Designing a minibinder against a Lactobacillaceae acyl-ACP thioesterase

Target, acyl-ACP thioesterase: MTEKRTFSIEMEVPYYFVNFTGDMRLSALVDAMLLTSEKQLHQADIDSSEMVKNNGLGWVVVQYHMDIDKMPRLGQKIKVTTQATSYNKYFFYRDFWIDDEEGNRMVSATSAFVLIDIKQRKIVSAADRLDDLFGAVETTKLKRFNRIKVPDDFDFQQQQHIGYYNIDVNKHVNNSYYFDWMVDTLDIDFIGSHQLTSMDIKYDKELNIKSQPIAYAKLDNTNNKSIHWIKNGDVLNVVAQFNWKNK

Starting binder: MRRVSKEELEELEEYLEEYEEKYGDNDHQDTLEGASEFVEEKGLKDEFDDPEDFDYFFNEILDESIEWFYNR

Folding the sequences together gives this model.
């Protein structure tokens, strides 16, 4: 039985990671977490681009849940940590957390990943294809994430333009932009007066350069909760639920 | 080693159909969550003495559920 391994990076929150309030953008937060797991893989000589090129298989994130006690701010030194926790035949779970310099927990997150066959666009069993599981434990229990129901109506909508900046090396829209599009559907006054306390997101269909997606949002001001979803025509691409508190 | 019976497979598929109708727009992840709930609700883990035998059975349930999903 191997011990679950952690991997950490330390960084100072740079100017281009924050929004007008000085808080780290949700998209940047997720990018920092993914960078941390990418560095763990690289340290273990696991190259995800070689996996696509040589085997036609790609890892995709399907869900995140995140709790935010305090969002990192411009100039703050933080420690971002990742740990692969458990897996079954199809799902692989990884945790992330962010601590300040004194070790106080600021953010914690849980994620679920699947391996897909790129040509068939179907999930495949990945248990026998992993070189290193970093001590993650095989389990028959699936981690439960909040199910998010898309409302019948919306309060806000915004047409999105997909361009050169949005497409990653795999020729699909980088999922981090979904957070920016979702938050941007809300009034800037709401964003300036509220702090995100948790989020859940579930990814379904990917977007590409030809997509013409619309971001929708429904805001429940009474409970400080918003539901966000992005559709390309009739196809649902992603759905999220955000919880907020007054600043 | 205990395998998934034909009767259990039929029950699983009925469960997954009802699960999809209940939640709508199920994807592969929702389907496997439904399969896990099926195993829990039926108490099937309690039928096994050896955890490894249950793990094998559970993986068969996942395999059958993914096959159902792509052929539904």
């Amino acid at each position: 039985m191997t011990e679950k391994r952690t991997f950490s990076i330390e960084m100072e929150v740079p100017y281009y990671f924050v929004n007008f309030t000085g808080d780290m953008r949700l998209s940047a937060l997720v990018d920092a977490m993914l960078l941390t797991s990418e560095k763990q893989l690289h340290q273990a000589d696991i190259d995800s681009s070689e996996m696509v090129k040589n085997n036609g298989l790609g890892w995709v994130v399907v869900q995140y849940h995140m709790d935010i006690d305090k969002m990192p701010r411009l100039g703050q030194k933080i420690k971002v940590t990742t740990q692969a926790t458990s897996y079954n035949k199809y799902f692989f779970y990884r945790d992330f957390w962010i601590d300040d310099e004194e070790g106080n927990r600021m953010v914690s997150a849980t994620s679920a990943f699947v391996l897909i066959d790129i040509k068939q666009r179907k999930i495949v069993s990945a248990a026998d294809r992993l070189d290193d599981l970093f001590g993650a434990v095989e389990t028959t229990k699936l981690k439960r994430f909040n199910r998010i129901k898309v409302p019948d109506d919306f309060d806000f909508q915004q047409q999105q333009h997909i361009g050169y900046y949005n497409i990653d090396v795999n020729k699909h829209v980088n999922n981090s932009y979904y957070f920016d599009w979702m938050v941007d559907t809300l009034d800037i006054d709401f964003i300036g007066s509220h702090q995100l306390t948790s989020m859940d997101i579930k990814y379904d269909k990917e977007l590409n350069i030809k997509s013409q997606p619309i971001a929708y949002a429904k805001l429940d001001n009474t409970n400080n909760k918003s539901i966000h979803w992005i559709k390309n025509g009739d196809v649902l691409n992603v759905v999220a639920q955000f919880n907020w508190k007054n600043k | 080693m205990r395998r998934v019976s034909k009767e259990e497979l039929e029950e699983l598929e009925e469960y997954l159909e009802e699960y999809e109708e209940k939640y709508g727009d199920n994807d592969h992840q929702d389907t496997l969550e439904g399969a896990s709930e099926f195993v829990e609700e039926k108490g099937l883990k309690d039928e096994f003495d050896d955890p490894e035998d249950f793990d094998y059975f559970f993986n068969e349930i996942l395999d059958e559920s993914i096959e159902w999903f792509y052929n539904r």

All structures and binding outcomes described here are computational predictions, and none has been measured in an experiment.

1. Q: What happens when Glu37Asp shortens an acidic side chain in the binder's second helix? A: The candidate ranks better than the starting binder and becomes the working design. Asp37 keeps the salt bridge that glutamate makes with target Arg144, and binder Glu33 now lies against the same arginine. The shorter side chain may let Arg144 settle closer to the helix.

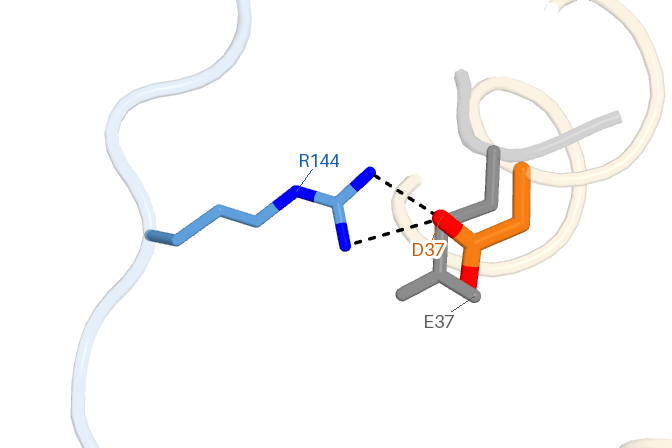
Glu37Asp beside target Arg144, with the old side chain in gray, the new one in orange and the target in blue. Here and below, any dashes link polar atoms that lie close in one sampled model; the description keeps to bonds found in a majority of the models.

2. Q: How does Gln29His, near the start of the second helix, fare? A: It ranks about level with the working design and is not kept. Binder Gln29 hydrogen-bonds to target Gln63 and touches Val62, Phe91 and Lys202. Of these, histidine retains only Phe91, but it reaches target Leu142 and hydrogen-bonds to Tyr93. One set of contacts seems to substitute for the other.

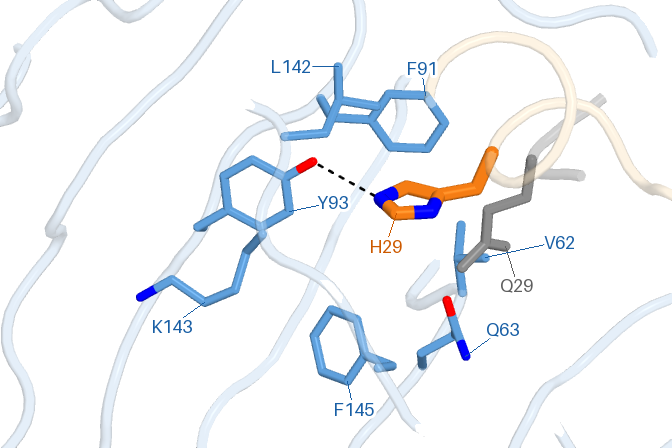
Gln29His among target residues including Val62, Gln63, Phe91, Tyr93 and Leu142.

3. Q: What does Leu44Tyr do in a binder loop? A: The ranking is essentially unchanged, so leucine stays. Neither side chain makes lasting contact with the target, which probably leaves the added ring and hydroxyl with nothing to contribute.

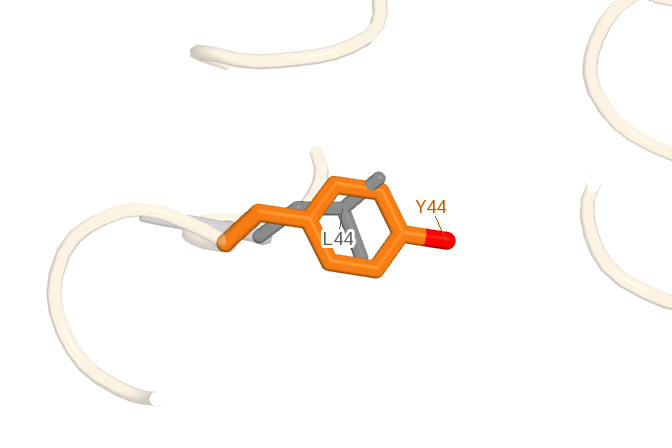
Leu44Tyr, with no target residue near enough to be drawn.

4. Q: What comes of adding an acid to the second helix with Ser36Glu? A: This candidate scores below the working design and is set aside. Like serine, glutamate touches target Leu142, and it adds a salt bridge to Arg144. However, binder Phe54 loses contact with target Thr140, so the new charge pair may come at the cost of fit along the third helix.

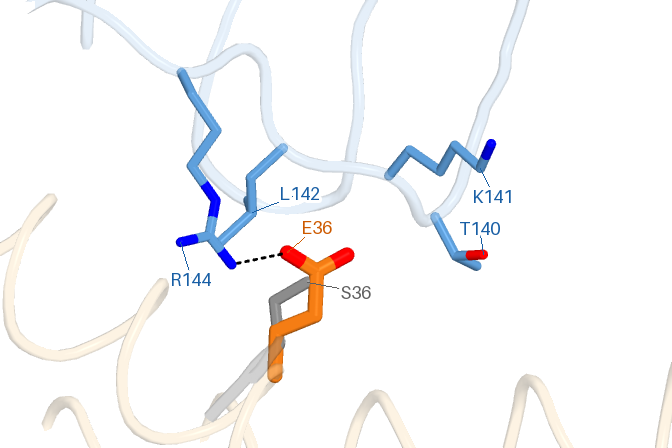
Ser36Glu with target Thr140, Lys141, Leu142 and Arg144.

5. Q: How does a hydrophobic residue at the same position, Ser36Ile, compare? A: It ranks worse than the working design, and serine remains. Isoleucine preserves the contact with target Leu142, while binder Leu62 gains one with target Asn88. These contacts do not explain the decline.

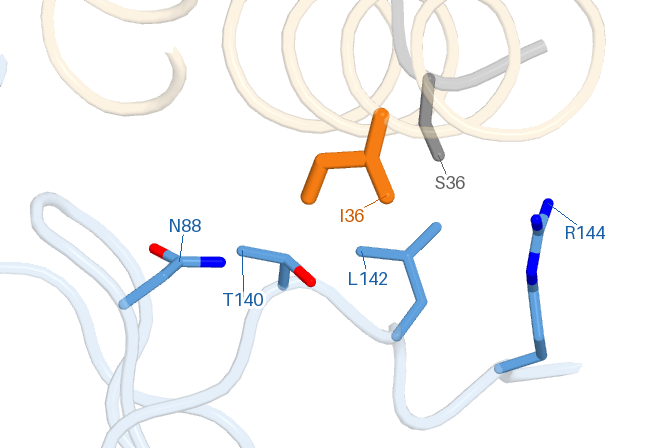
Ser36Ile with target Asn88, Thr140, Leu142 and Arg144.

6. Q: What follows when Leu62Glu places a charge in the third helix? A: The change is computed to be unfavorable and is dropped. Binder Leu62 rests against target Tyr90, whereas glutamate finds no stable partner and the binder is modelled in a different pose. A carboxylate is probably a poor replacement for a nonpolar side chain beside this aromatic ring.

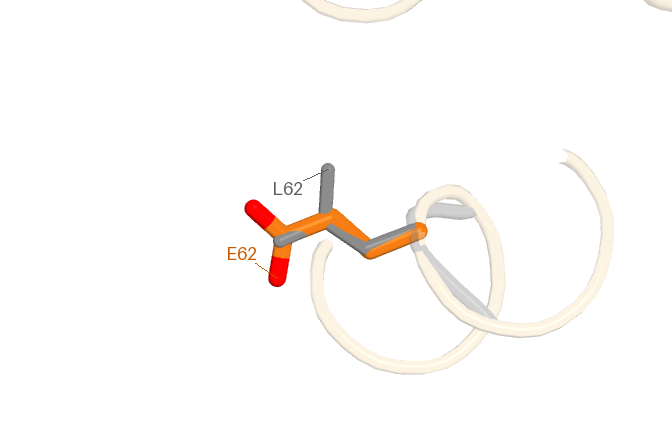
Leu62Glu, with the old binder laid onto the new pose and no target residue close enough to be drawn.

7. Q: What is the effect of reversing a charge in the third helix with Asp55Lys? A: The candidate scores above the working design and replaces it, carrying Glu37Asp/Asp55Lys. Aspartate touches only target Thr140, while lysine also reaches Glu138. A long, positive side chain plausibly suits that acidic neighbor. Meanwhile, target Leu142 gains contact with binder Phe58 and largely loses it with binder Ser36.

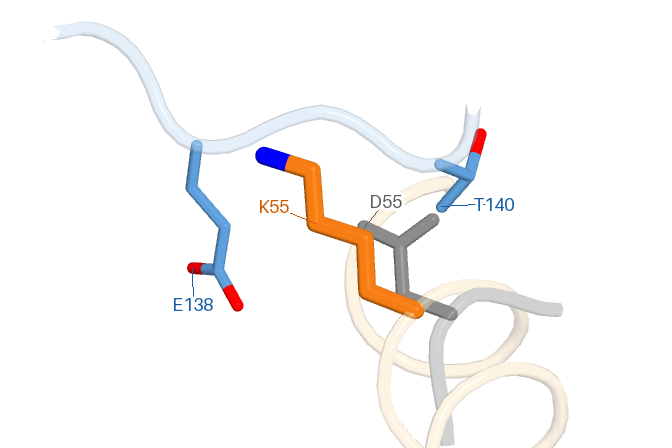
Asp55Lys beside target Glu138 and Thr140.

8. Q: Where does Glu33Val, which removes an acid from the second helix, leave the design? A: It scores about the same and is not adopted. Valine still leans on target Arg144 but cannot form glutamate's salt bridge to Arg147. That arginine instead gains a hydrogen bond with binder Asn26 and a close contact with binder Asp30, which may offset the loss.

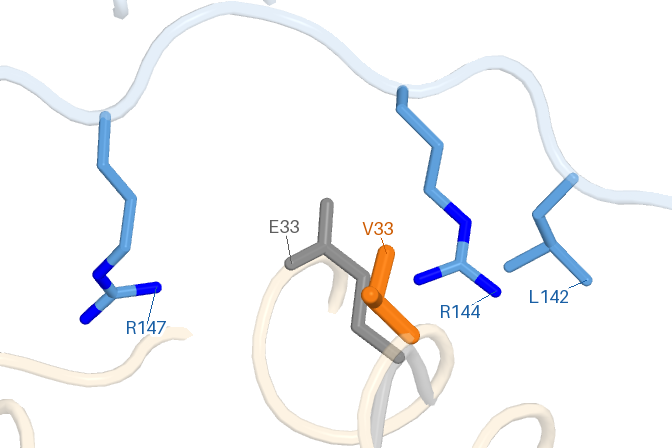
Glu33Val with target Leu142, Arg144 and Arg147.

9. Q: How does an aromatic ring in the second helix, Leu32Phe, perform? A: The change is computed to be roughly neutral, and leucine is retained. Both side chains sit against target Tyr90 and Phe91, and phenylalanine extends to Ile123. Among the shifts elsewhere, target Leu142 trades its contact with binder Phe58 for one with binder Ser36. The larger ring appears to redistribute contacts without a net benefit.

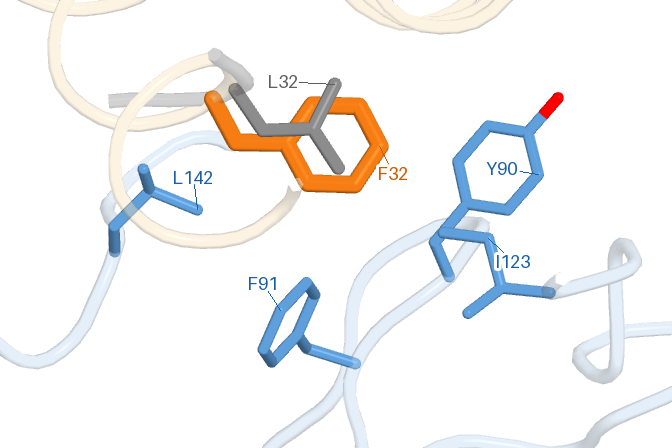
Leu32Phe among target Tyr90, Phe91, Ile123 and Leu142.

10. Q: What happens when Asp37Trp swaps a small acid in the second helix for a bulky ring? A: The candidate ranks alongside the working design, which keeps Asp37. Tryptophan lies against target Arg144 in place of the salt bridge, and binder Glu33 loses its contact there. Binder Asp27 switches from target Lys202 to Lys205, and binder Gln29 exchanges its hydrogen bond to target Gln63 for bonds to Asp204 and the Tyr203 backbone. These gains and losses may cancel out.

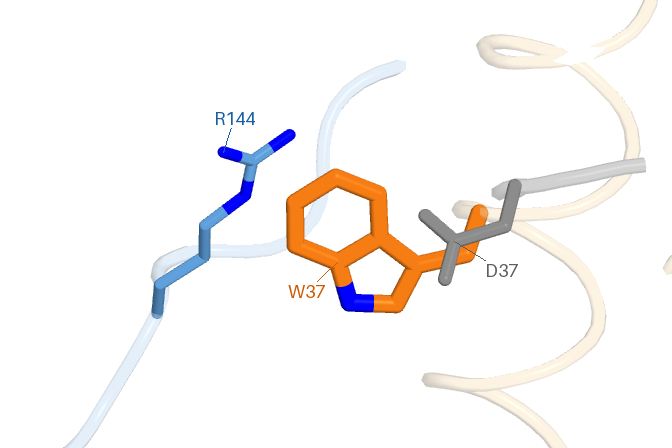
Asp37Trp beside target Arg144.

11. Q: What does an uncharged polar residue in the second helix, Glu33Asn, bring? A: The ranking hardly moves, so glutamate stays. Asparagine gives up the salt bridge to target Arg147 but still touches Arg144, and it hydrogen-bonds to that residue through its own backbone. Together with the valine result, this suggests that a charge at binder position 33 is dispensable.

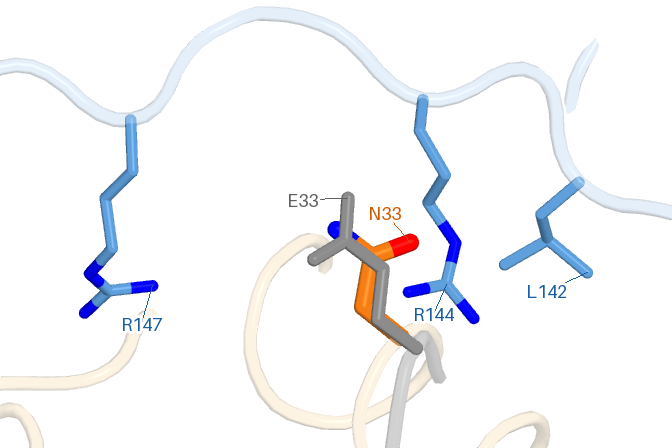
Glu33Asn with target Leu142, Arg144 and Arg147.

12. Q: How does Ser36Glu fare on the current working design? A: It ranks better and is carried forward, giving Ser36Glu/Glu37Asp/Asp55Lys. Serine only grazes target Leu142 and Arg144, while glutamate fits against Leu142, hydrogen-bonds to its backbone and forms a salt bridge with Arg144. The same change is unfavorable in candidate 4, which differs from this one only in lacking Asp55Lys. Binder Lys55 may help position the helices, or ease the crowding of negative charge, so that the glutamate can be accommodated.

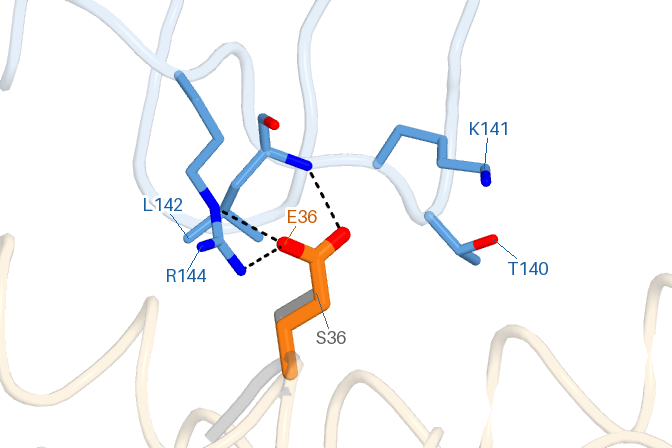
Ser36Glu near target Thr140, Lys141, Leu142 and Arg144.

13. Q: What results from removing that side chain with Glu36Gly? A: The candidate scores below the working design, so Glu36 stays. Glycine scarcely reaches target Leu142, and both the hydrogen bond to its backbone and the salt bridge to Arg144 disappear. Binder Phe58 also parts from Leu142. These losses probably account for the decline, and glycine's tendency to loosen helices may add to it.

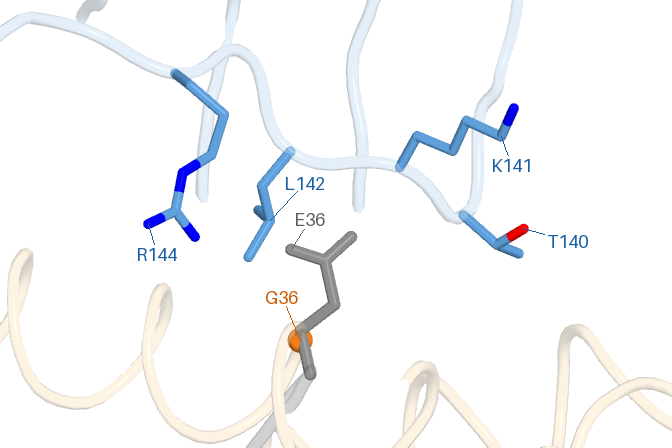
Glu36Gly with target Thr140, Lys141, Leu142 and Arg144.

14. Q: How does neutralizing an acid in a binder loop with Glu47Gln affect the design? A: It scores on a par with the working design and is left out. Neither residue engages the target consistently, so this charge seems to matter little to the interface.

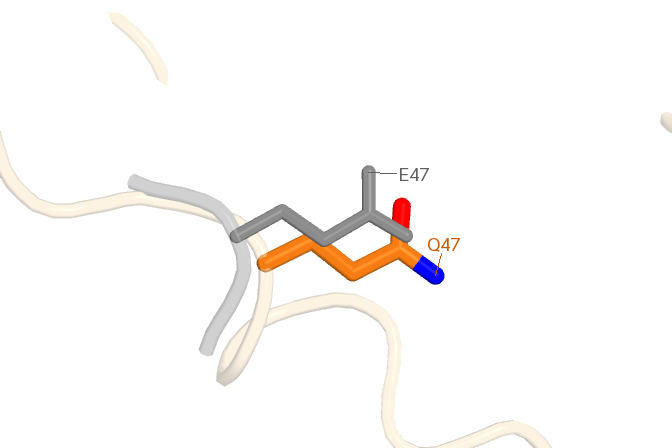
Glu47Gln, with no target residue close enough to be drawn.

15. Q: What does Ser65Ala do in the third helix? A: The computed effect is about neutral, and serine is kept. Alanine generally suits helices, but neither residue holds a contact with the target, which may be why the ranking does not respond.

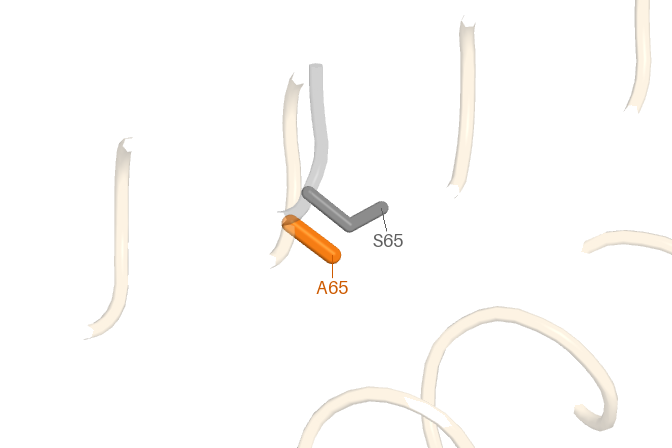
Ser65Ala, with no target residue near enough to appear.

The best design overall is candidate 12, Ser36Glu/Glu37Asp/Asp55Lys. It ranks far better than the starting binder, and its interface is predicted with confidence.

Final binder: MRRVSKEELEELEEYLEEYEEKYGDNDHQDTLEGAEDFVEEKGLKDEFDDPEDFKYFFNEILDESIEWFYNR

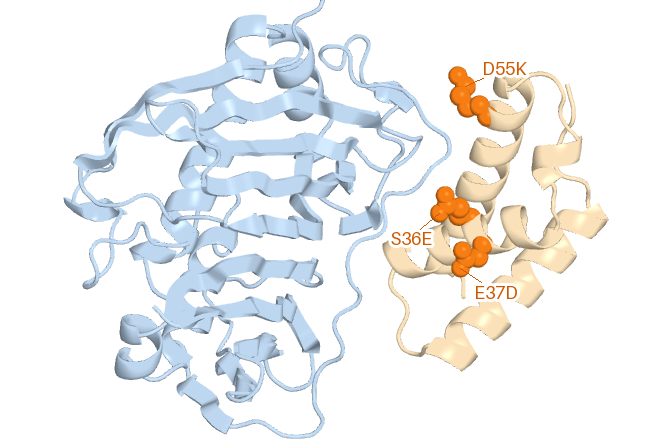
The final complex, with the target in pale blue, the binder in pale orange and the side chains that differ from the start as orange spheres.

The predictions favor a binder whose second helix presents acids to the target's basic residues. Binder Glu36 and Asp37 pair with target Arg144, binder Asp30 and Glu33 with target Arg147, and binder Asp27 and Asp30 with target Lys202. Not every charge is required: position 33 tolerates valine or asparagine, and at position 37 tryptophan matches aspartate, which in turn ranks above glutamate. On the third helix, lysine is favored over aspartate at position 55, where it forms a salt bridge with target Glu138 in the final model. Glutamate at position 36 is favored only in the design that has this lysine.

The modelled interface also relies on nonpolar side chains. Binder Leu32, Leu62 and Ile66 cover the target patch of Tyr90, Phe91 and Ile123, while binder Phe54 and Phe58 meet the target loop around Thr140 and Leu142. Around them, binder Gln29 hydrogen-bonds to target Gln63, binder Asp63 engages target Lys89 and Tyr90, and binder Tyr70 hydrogen-bonds to the backbone of target Ile123. Most of these positions are not varied, so their roles are inferred from the structure alone.

The predictions argue against glutamate at binder position 62 and against isoleucine or glycine at position 36. They show no benefit from the larger rings tried at positions 29 and 32, or from the changes at positions 44, 47 and 65, which make no lasting contact with the target.